User: The target is a carbohydrate-binding domain-containing protein from Bacillota.

Target sequence: MTEYITGIFAQLPAWDDVAALPIDNFHWIALRGSQKPKAFAKFCGVLSKGLFARLWCFESEPKTVYTERDDPVYKDSCLELFLQPVVGRREYVNIEANSKGVFLSQFGKGRMRRDYLKQLTPLAPEVTVFQSGEGKNAAWGVEIFVPDSLISELYRVDYHTAPGVIKGNFYKCADAAATPHYAAAFPVGDAVLGFHNPGAFGKIILR

Starting nanobody, numbered sequentially: QVQLVESGGGLVQPGRSLRLSCAASGYNFSSKAMAWYRQAPGKQRELVASIYSHGSTGYADSVKGRFTISRDNGKNTVYLQMNSLKPEDTAVYYCNVKWTNYWGQGTQVTVSS

Computed backbone of the complex, before any changes:
């Protein structure tokens, strides 16, 4: 529940070769909402290239109001990647995307005092969207590539993806949808509202 | 006594190519990340490309797919291959030892018909 064992590869494999991690710990149900769409993440490393994520959810009519980079897409139907990839550093990167691939991305130690990535570097993560299925089986998702160069620029270190342990979490939310919901791959707990909880990040083991 | 000397700039037509070189001396070149920055008149200096000690690279979105940074540790030299040049690439290009205040003097690149 607090660990996810995944691969590190010479090149990006077919996603069928990567173990899925369910995003199924729903939080704040009594306060915020009761919808429970099924959602999943896959994550892996590619040696000296970067970190790759594939997130998807079974949600046939996702809310999609926002259209510009760094809009508050968490108010739409949203899939989120939070990464703390550098050992000994408290800062983490959040990348949050709606079903059209519009994303925000920030860097900092907690919810407060976060900088948008575009304020720090002209480098960016790559976010692409996909859809599958029909009707009740309709799914949408995102693939997110976090290059070693982006991590290097944000943390101001010479970083490269290698075997080891990093920390992070994966979320599904829809904060301003008609039926709001909040799910985490690693439990966050209900005591403190919000996904910005690096103390609850799980271990992502790249081997 | 770090020295960085850029060369290879010039005036070229849109769609053409240039190759910039940066000869480095006075430090352990192979252990340091290197970068190219550029500054157009009236604009802030911006990162164009980085190359790290392990060989990985990063590019600004505006040049991705057109520019290639490379290094030769045997010659203490970093390169910027600039293909499909556009007028908006016009700037002084600077070589930099990443995360330090060591800069070259710059080389002018002008893309104009």
């Amino acid at each position: 529940m607090t660990e996810y064992i995944t691969g590190i590869f010479a090149q990006l494999p077919a996603w069928d070769d990567v173990a899925a991690l369910p995003i199924d710990n729903f939080h704040w149900i009594a306060l915020r909402g009761s919808q429970k769409p099924k959602a999943f993440a896959k994550f892996c490393g590619v040696l000296s290239k970067g970190l790759f994520a594939r997130l998807w959810c079974f949600e046939s009519e996702p809310k999609t109001v926002y259209t510009e980079r760094d809009d508050p897409v968490y108010k739409d139907s949203c899939l989120e990647l939070f990464l703390q990839p550098v050992v000994g550093r408290r800062e983490y990167v959040n990348i949050e995307a709606n079903s059209k691939g519009v994303f925000l991305s920030q860097f900092g130690k907690g919810r407060m005092r976060r900088d948008y990535l575009k304020q720090l570097t002209p480098l960016a993560p790559e976010v692409t969207v996909f859809q599958s299925g029909e009707g009740k089986n309709a799914a949408w998702g995102v693939e997110i590539f976090v290059p070693d160069s982006l991590i290097s620029e944000l943390y101001r270190v010479d970083y490269h993806t290698a075997p080891g342990v990093i920390k992070g979490n994966f979320y599904k939310c829809a904060d301003a949808a008609a039926t709001p919901h909040y799910a985490a791959a690693f439990p966050v707990g209900d005591a403190v509202l919000g996904f910005h909880n690096p103390g609850a990040f799980g271990k992502i083991i790249l081997r | 006594q770090v020295q960085l000397v850029e060369s290879g700039g010039g005036l070229v037509q849109p769609g053409r190519s240039l190759r910039l070189s940066c000869a480095a001396s006075g430090y352990n070149f192979s252990s340091k990340a290197m970068a190219w920055y550029r500054q157009a008149p009236g604009k802030q200096r911006e990162l164009v490309a980085s190359i790290y000690s392990h060989g990985s690279t990063g590019y600004a979105d505006s040049v991705k797919g057109r520019f290639t940074i490379s290094r030769d540790n045997g010659k203490n030299t970093v390169y910027l291959q600039m293909n499909s040049l556009k007028p908006e690439d016009t700037a002084v290009y600077y070589c930099n030892v990443k995360w330090t205040n060591y800069w070259g003097q710059g080389t002018q690149v002008t893309v104009s018909s």

Model: Every structure and binding outcome here comes from computational prediction, and none is measured.

User: What does Tyr52Thr do in the nanobody's CDR2?

Model: It is predicted to improve binding and becomes the best design so far. Tyr52 lay against target Ser149, Ser152 and Asp158, hydrogen bonding to Glu153 and the Ser149 backbone. Threonine keeps only the packing on Ser149. Binder Ser50 loses its bond to target Glu153, while binder Ser56 gains one to the Ser149 backbone. A smaller side chain may let the loop settle more comfortably.

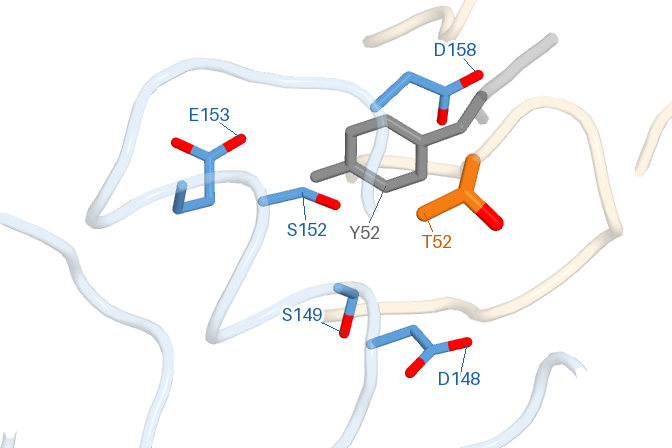
Tyr52Thr beside target Ser149, Ser152, Glu153 and Asp158, with the old side chain gray, the new one orange and target residues blue. Here and below, any dashes link polar atoms that lie close in one sampled model; the description keeps to bonds found in a majority of the models.

User: With Thr52 in place, what about Ser53Glu?

Model: This candidate is a far poorer predicted binder, so Ser53 stays. The serine hydrogen bonds to target Asp158 and His160, and its backbone also bonds to Asp158. Glutamate yields no reliable pose, plausibly because it brings a longer, negative side chain up against an aspartate.

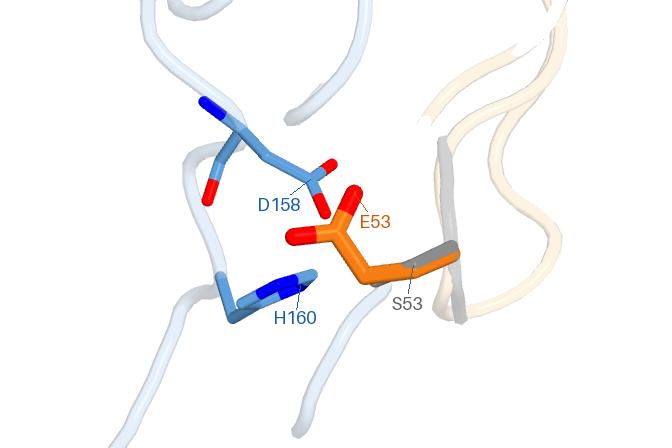
Ser53Glu laid onto the earlier pose, near target Asp158 and His160.

User: And Ser31Asp + Thr52Tyr + His54Arg?

Model: Predicted binding is about the same, and the set is not kept. Position 31, in CDR1, only grazes target Asp158 either way. Tyr52 regains its broad packing and its bond to target Glu153, and the binder's Ser50 bond returns as the Ser56 bond goes. Arg54 still rests on target His160 but lacks histidine's hydrogen bond there and its contact with Ser48. Gains and losses may cancel.

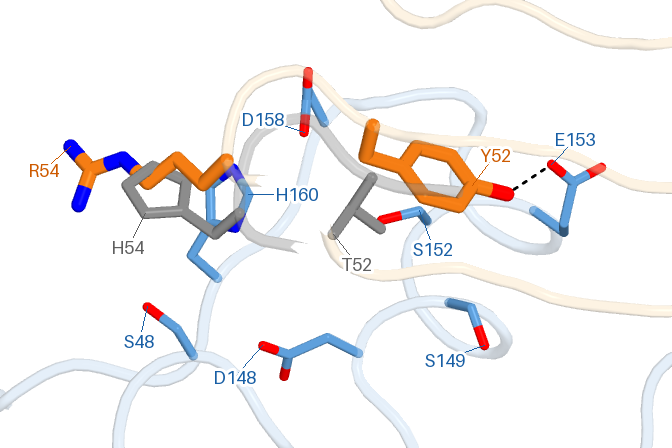
Thr52Tyr and His54Arg with target Ser48, Ser149, Glu153, Asp158 and His160.

User: How does Ser56Thr fare?

Model: It is predicted to weaken binding sharply and is dropped. Binder Ser56 hydrogen bonds to the backbone of target Ser149, whereas the threonine variant has no dependable placement. The hydroxyl is still available, so the added methyl may crowd the site or disturb the loop's shape.

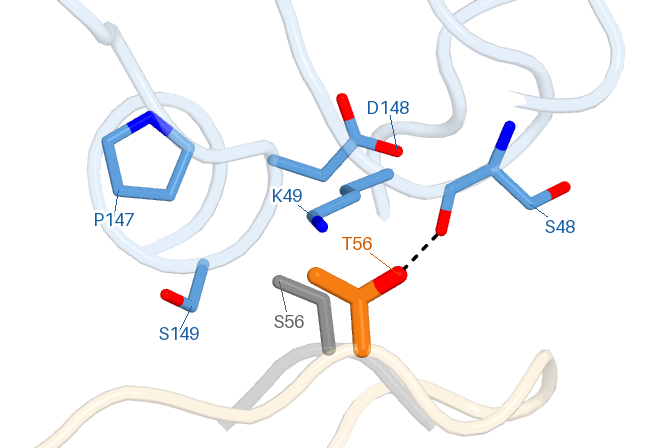
Ser56Thr near target Ser48, Asp148 and Ser149.

User: What happens with Gly58Tyr?

Model: The substitution is predicted to impair binding severely. Gly58, in CDR2, lightly brushes target Leu123 and Ser149, and with tyrosine no convincing complex emerges. There may be no room for a ring.

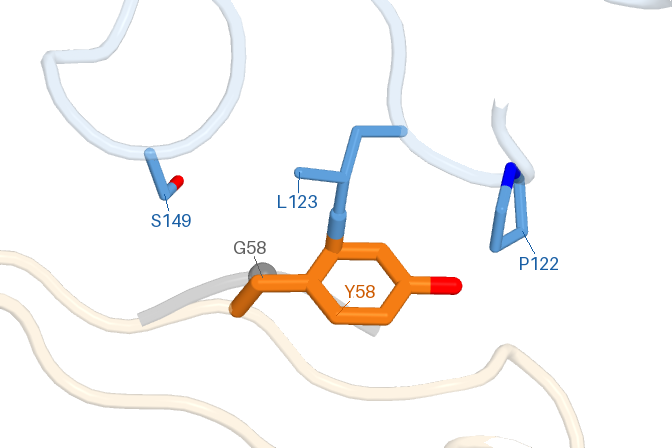
Gly58Tyr with target Pro122, Leu123 and Ser149.

User: And Gly58Arg?

Model: It too is a much poorer predicted binder, so Gly58 remains. Glycine's close approach to the target again gives way to an uncertain pose. Since both a ring and a flexible, charged chain fare badly, size is the likelier problem, though the loop may also need glycine's backbone freedom.

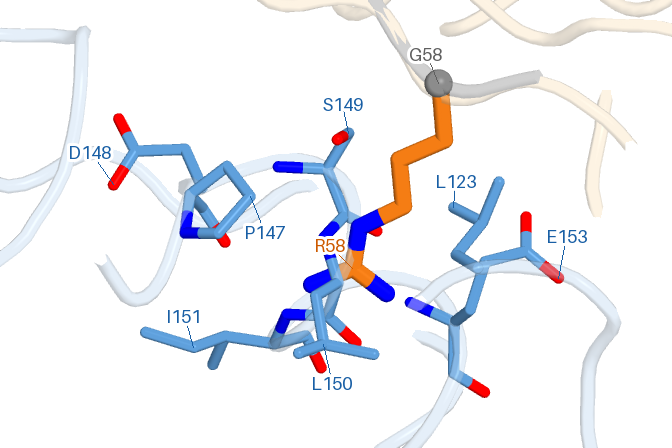
Gly58Arg laid onto the earlier pose, near target Leu123, Ser149 and Glu153.

User: What about His54Gly + Asn101Asp?

Model: Together they are predicted to strengthen binding, and both enter the best design so far. His54 packed on target Ser48 and His160 and hydrogen bonded to the latter; glycine merely skims Ser48. Binder Ala33 now packs on target Asp158. Position 101, in CDR3, has no lasting target contact in either form. The loop may sit better without histidine, but neither substitution can be credited separately.

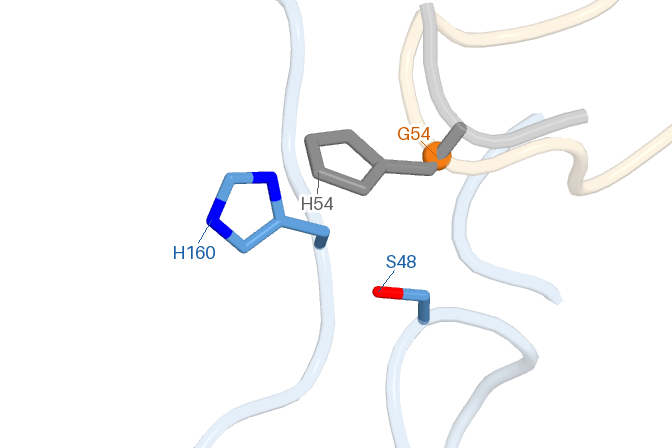
His54Gly beside target Ser48 and His160.

User: How does Ser50Thr compare with that?

Model: It gives a better predicted binder and is carried forward. Both serine and threonine at this CDR2 position make only faint contact with target Leu123, Ser149 and Glu153, so the contacts do not explain the gain.

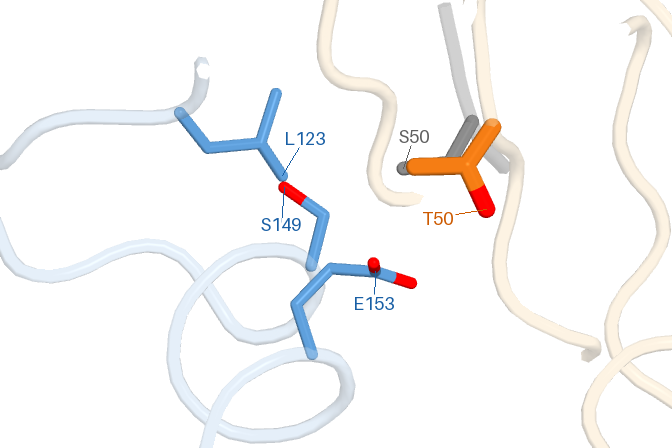
Ser50Thr with target Leu123, Ser149 and Glu153.

User: What does Tyr59Thr do?

Model: It leaves predicted binding essentially unchanged and is not adopted. Either residue at this CDR2 position just grazes target Pro122 and Leu123, suggesting that the ring contributes little.

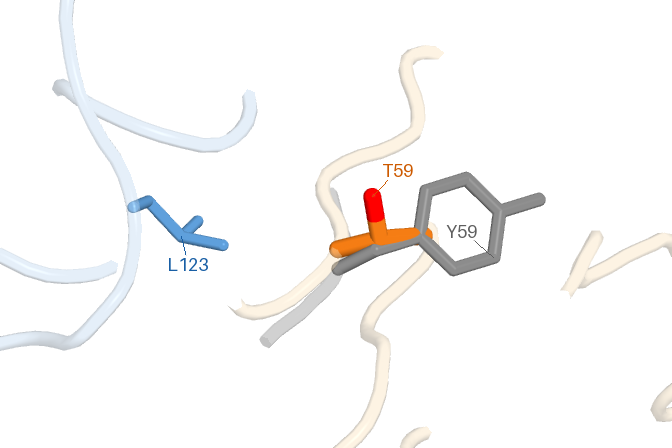
Tyr59Thr near target Leu123.

User: And Asn28Ser + Thr52Leu + Tyr59Thr?

Model: Predicted binding holds roughly level, so the best design so far stands. Leu52 adds target Ser152 to threonine's packing on Asp148 and Ser149. In the framework, Leu47 gains target Leu123 and Glu153, and Asp61 forms a backbone hydrogen bond with target Pro122. Against that, binder Ser53 and Gly54 lose their bonds to target His160, and binder Ala33 leaves Asp158. Position 28 stays off the interface and 59 stays marginal. One side of the site seems to gain at the other's expense.

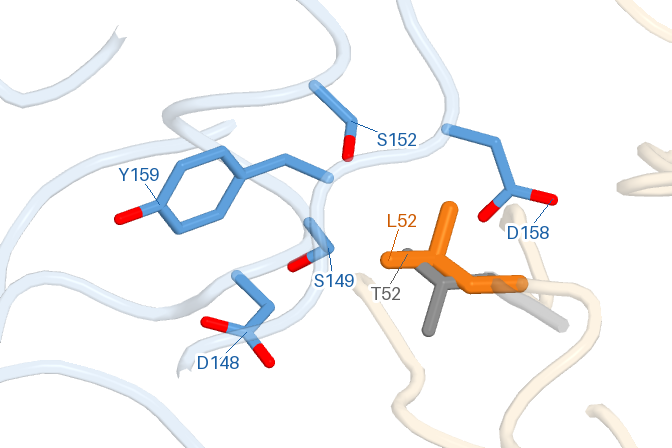
Thr52Leu among target Asp148, Ser149, Ser152 and Asp158.

User: What about Gly54Gln + Thr57Val?

Model: The pair makes little difference to predicted binding and is set aside. Gln54 trades glycine's backbone bond to target His160 for packing on Ser48 and His160, while binder Ala33 loses target Asp158. Val57 keeps threonine's hydrogen bond to target Ser149, which comes from the binder's backbone and needs no hydroxyl.

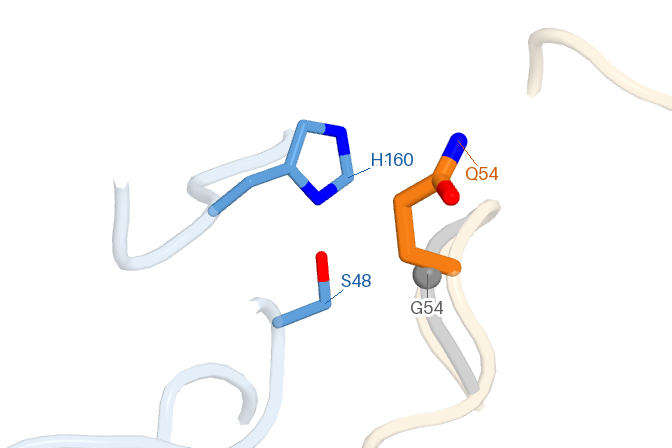
Gly54Gln beside target Ser48 and His160.

User: And Asn28Ser alone?

Model: Predicted binding scarcely moves, so Asn28 stays. Neither side chain at this CDR1 position makes sustained contact with the target.

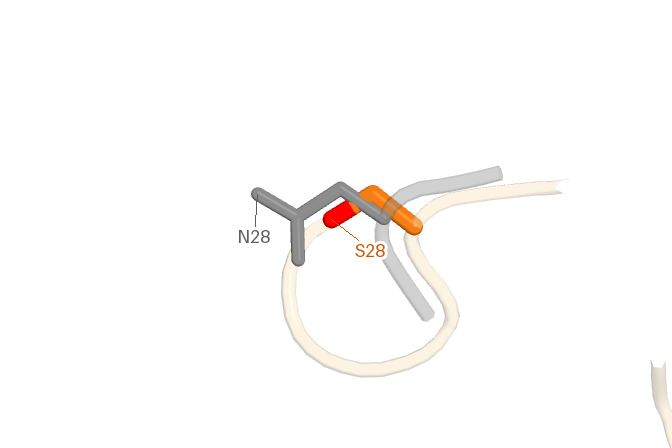
Asn28Ser, with no target residue close enough to draw.

User: How does Thr52Leu + Gly54Leu + Tyr59Thr turn out?

Model: This candidate is predicted to improve binding and becomes the best design so far. Leu52 again reaches target Ser152, the Leu47 and Asp61 framework contacts return, and Thr59 only brushes target Leu123. Leu54 packs on target His160 in place of glycine's backbone bond, and this time binder Ser53 keeps its bond to His160. Binder Ala33 and Ser56 lose their contacts, so the Ser56 hydrogen bond looks dispensable. Leu52 and Thr59 brought no gain alongside the neutral Asn28Ser, which points to Leu54, at least in this combination. Its nonpolar side chain may suit the histidine ring.

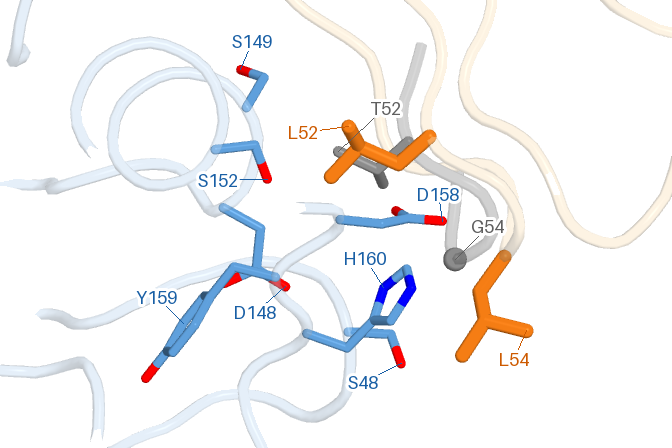
Thr52Leu and Gly54Leu with target Asp148, Ser149, Ser152 and His160.

User: From there, what about Ser31Ala + Ser53Gly + Leu54Val?

Model: The set is predicted to weaken binding greatly and is discarded. Ala31 grazes target Asp158 as serine did, and Val54 still packs on His160, but Gly53 loses serine's hydrogen bonds to both. Binder Leu52 slips off target Ser149, Trp99 shifts from target Asp158 to Glu153, and Ser56 bonds to the target's Ser48 backbone. Losing Ser53 is the likeliest cause, although this candidate does not isolate it.

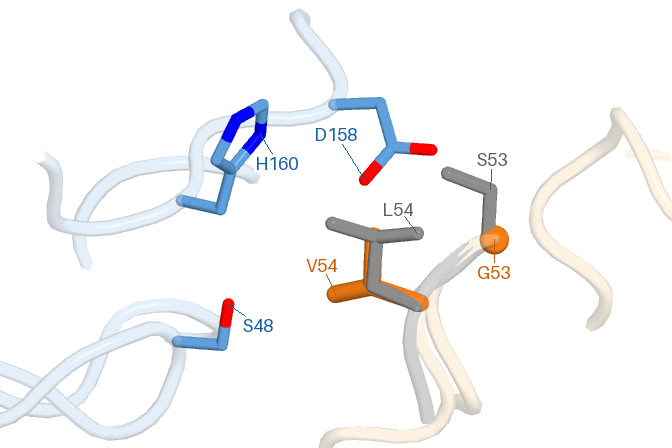
Ser53Gly and Leu54Val near target Ser48, Asp158 and His160.

User: And Leu52Tyr + Lys98Tyr + Trp99Glu?

Model: This is a far poorer predicted binder, and it is not kept. In CDR3, Lys98 formed a salt bridge with target Glu153, and Trp99 lay across Ser152, Arg156, Val157 and Asp158. The nanobody now takes a different pose: Tyr52 moves from the target's Ser149 region to Leu120, Thr121 and Pro122, Tyr98 skims Gln119, and Glu99 pairs with Lys118. Tyr52 fitted the original pose earlier, so the CDR3 substitutions are the stronger suspects.

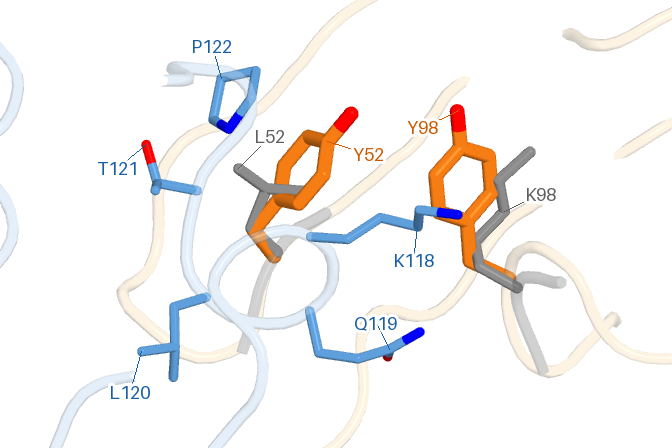
Leu52Tyr and Lys98Tyr near target Lys118 through Pro122, with the old binder laid onto the new pose.

User: Which design is best overall?

Model: It carries Ser50Thr + Tyr52Leu + His54Leu + Tyr59Thr + Asn101Asp. It is a far better predicted binder than the start, with a confidently modelled interface.

Final sequence: QVQLVESGGGLVQPGRSLRLSCAASGYNFSSKAMAWYRQAPGKQRELVATILSLGSTGTADSVKGRFTISRDNGKNTVYLQMNSLKPEDTAVYYCNVKWTDYWGQGTQVTVSS

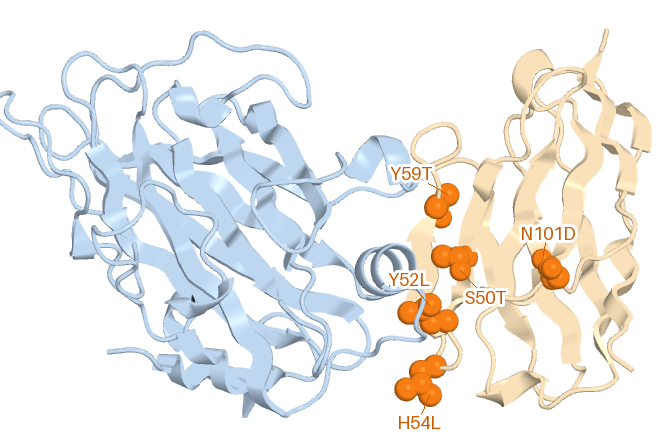
The final complex, with the target pale blue, the binder pale orange and side chains that differ from the start as orange spheres.

User: What does this target want from a binder?

Model: The predictions favor a small hydrogen-bonding serine at binder position 53, facing target Asp158 and His160, flanked by leucines: 52 against Asp148, Ser149 and Ser152, and 54 against His160. They favor threonine over serine at 50, while 57 bonds to target Ser149 through its backbone. In CDR3, they support keeping positive Lys98 opposite target Glu153 and aromatic Trp99 across Ser152 and Arg156 through Asp158.

The framework contributes too, with Leu47 and Ala60 packing around target Pro122, Asp61 bonding to its backbone, and Lys64 pairing with target Glu126. Binder positions 28 and 59 appear tolerant. The predictions argue against glutamate at 53, threonine at 56, bulky replacements for Gly58, and combinations that remove Ser53 or the Lys98 and Trp99 pair.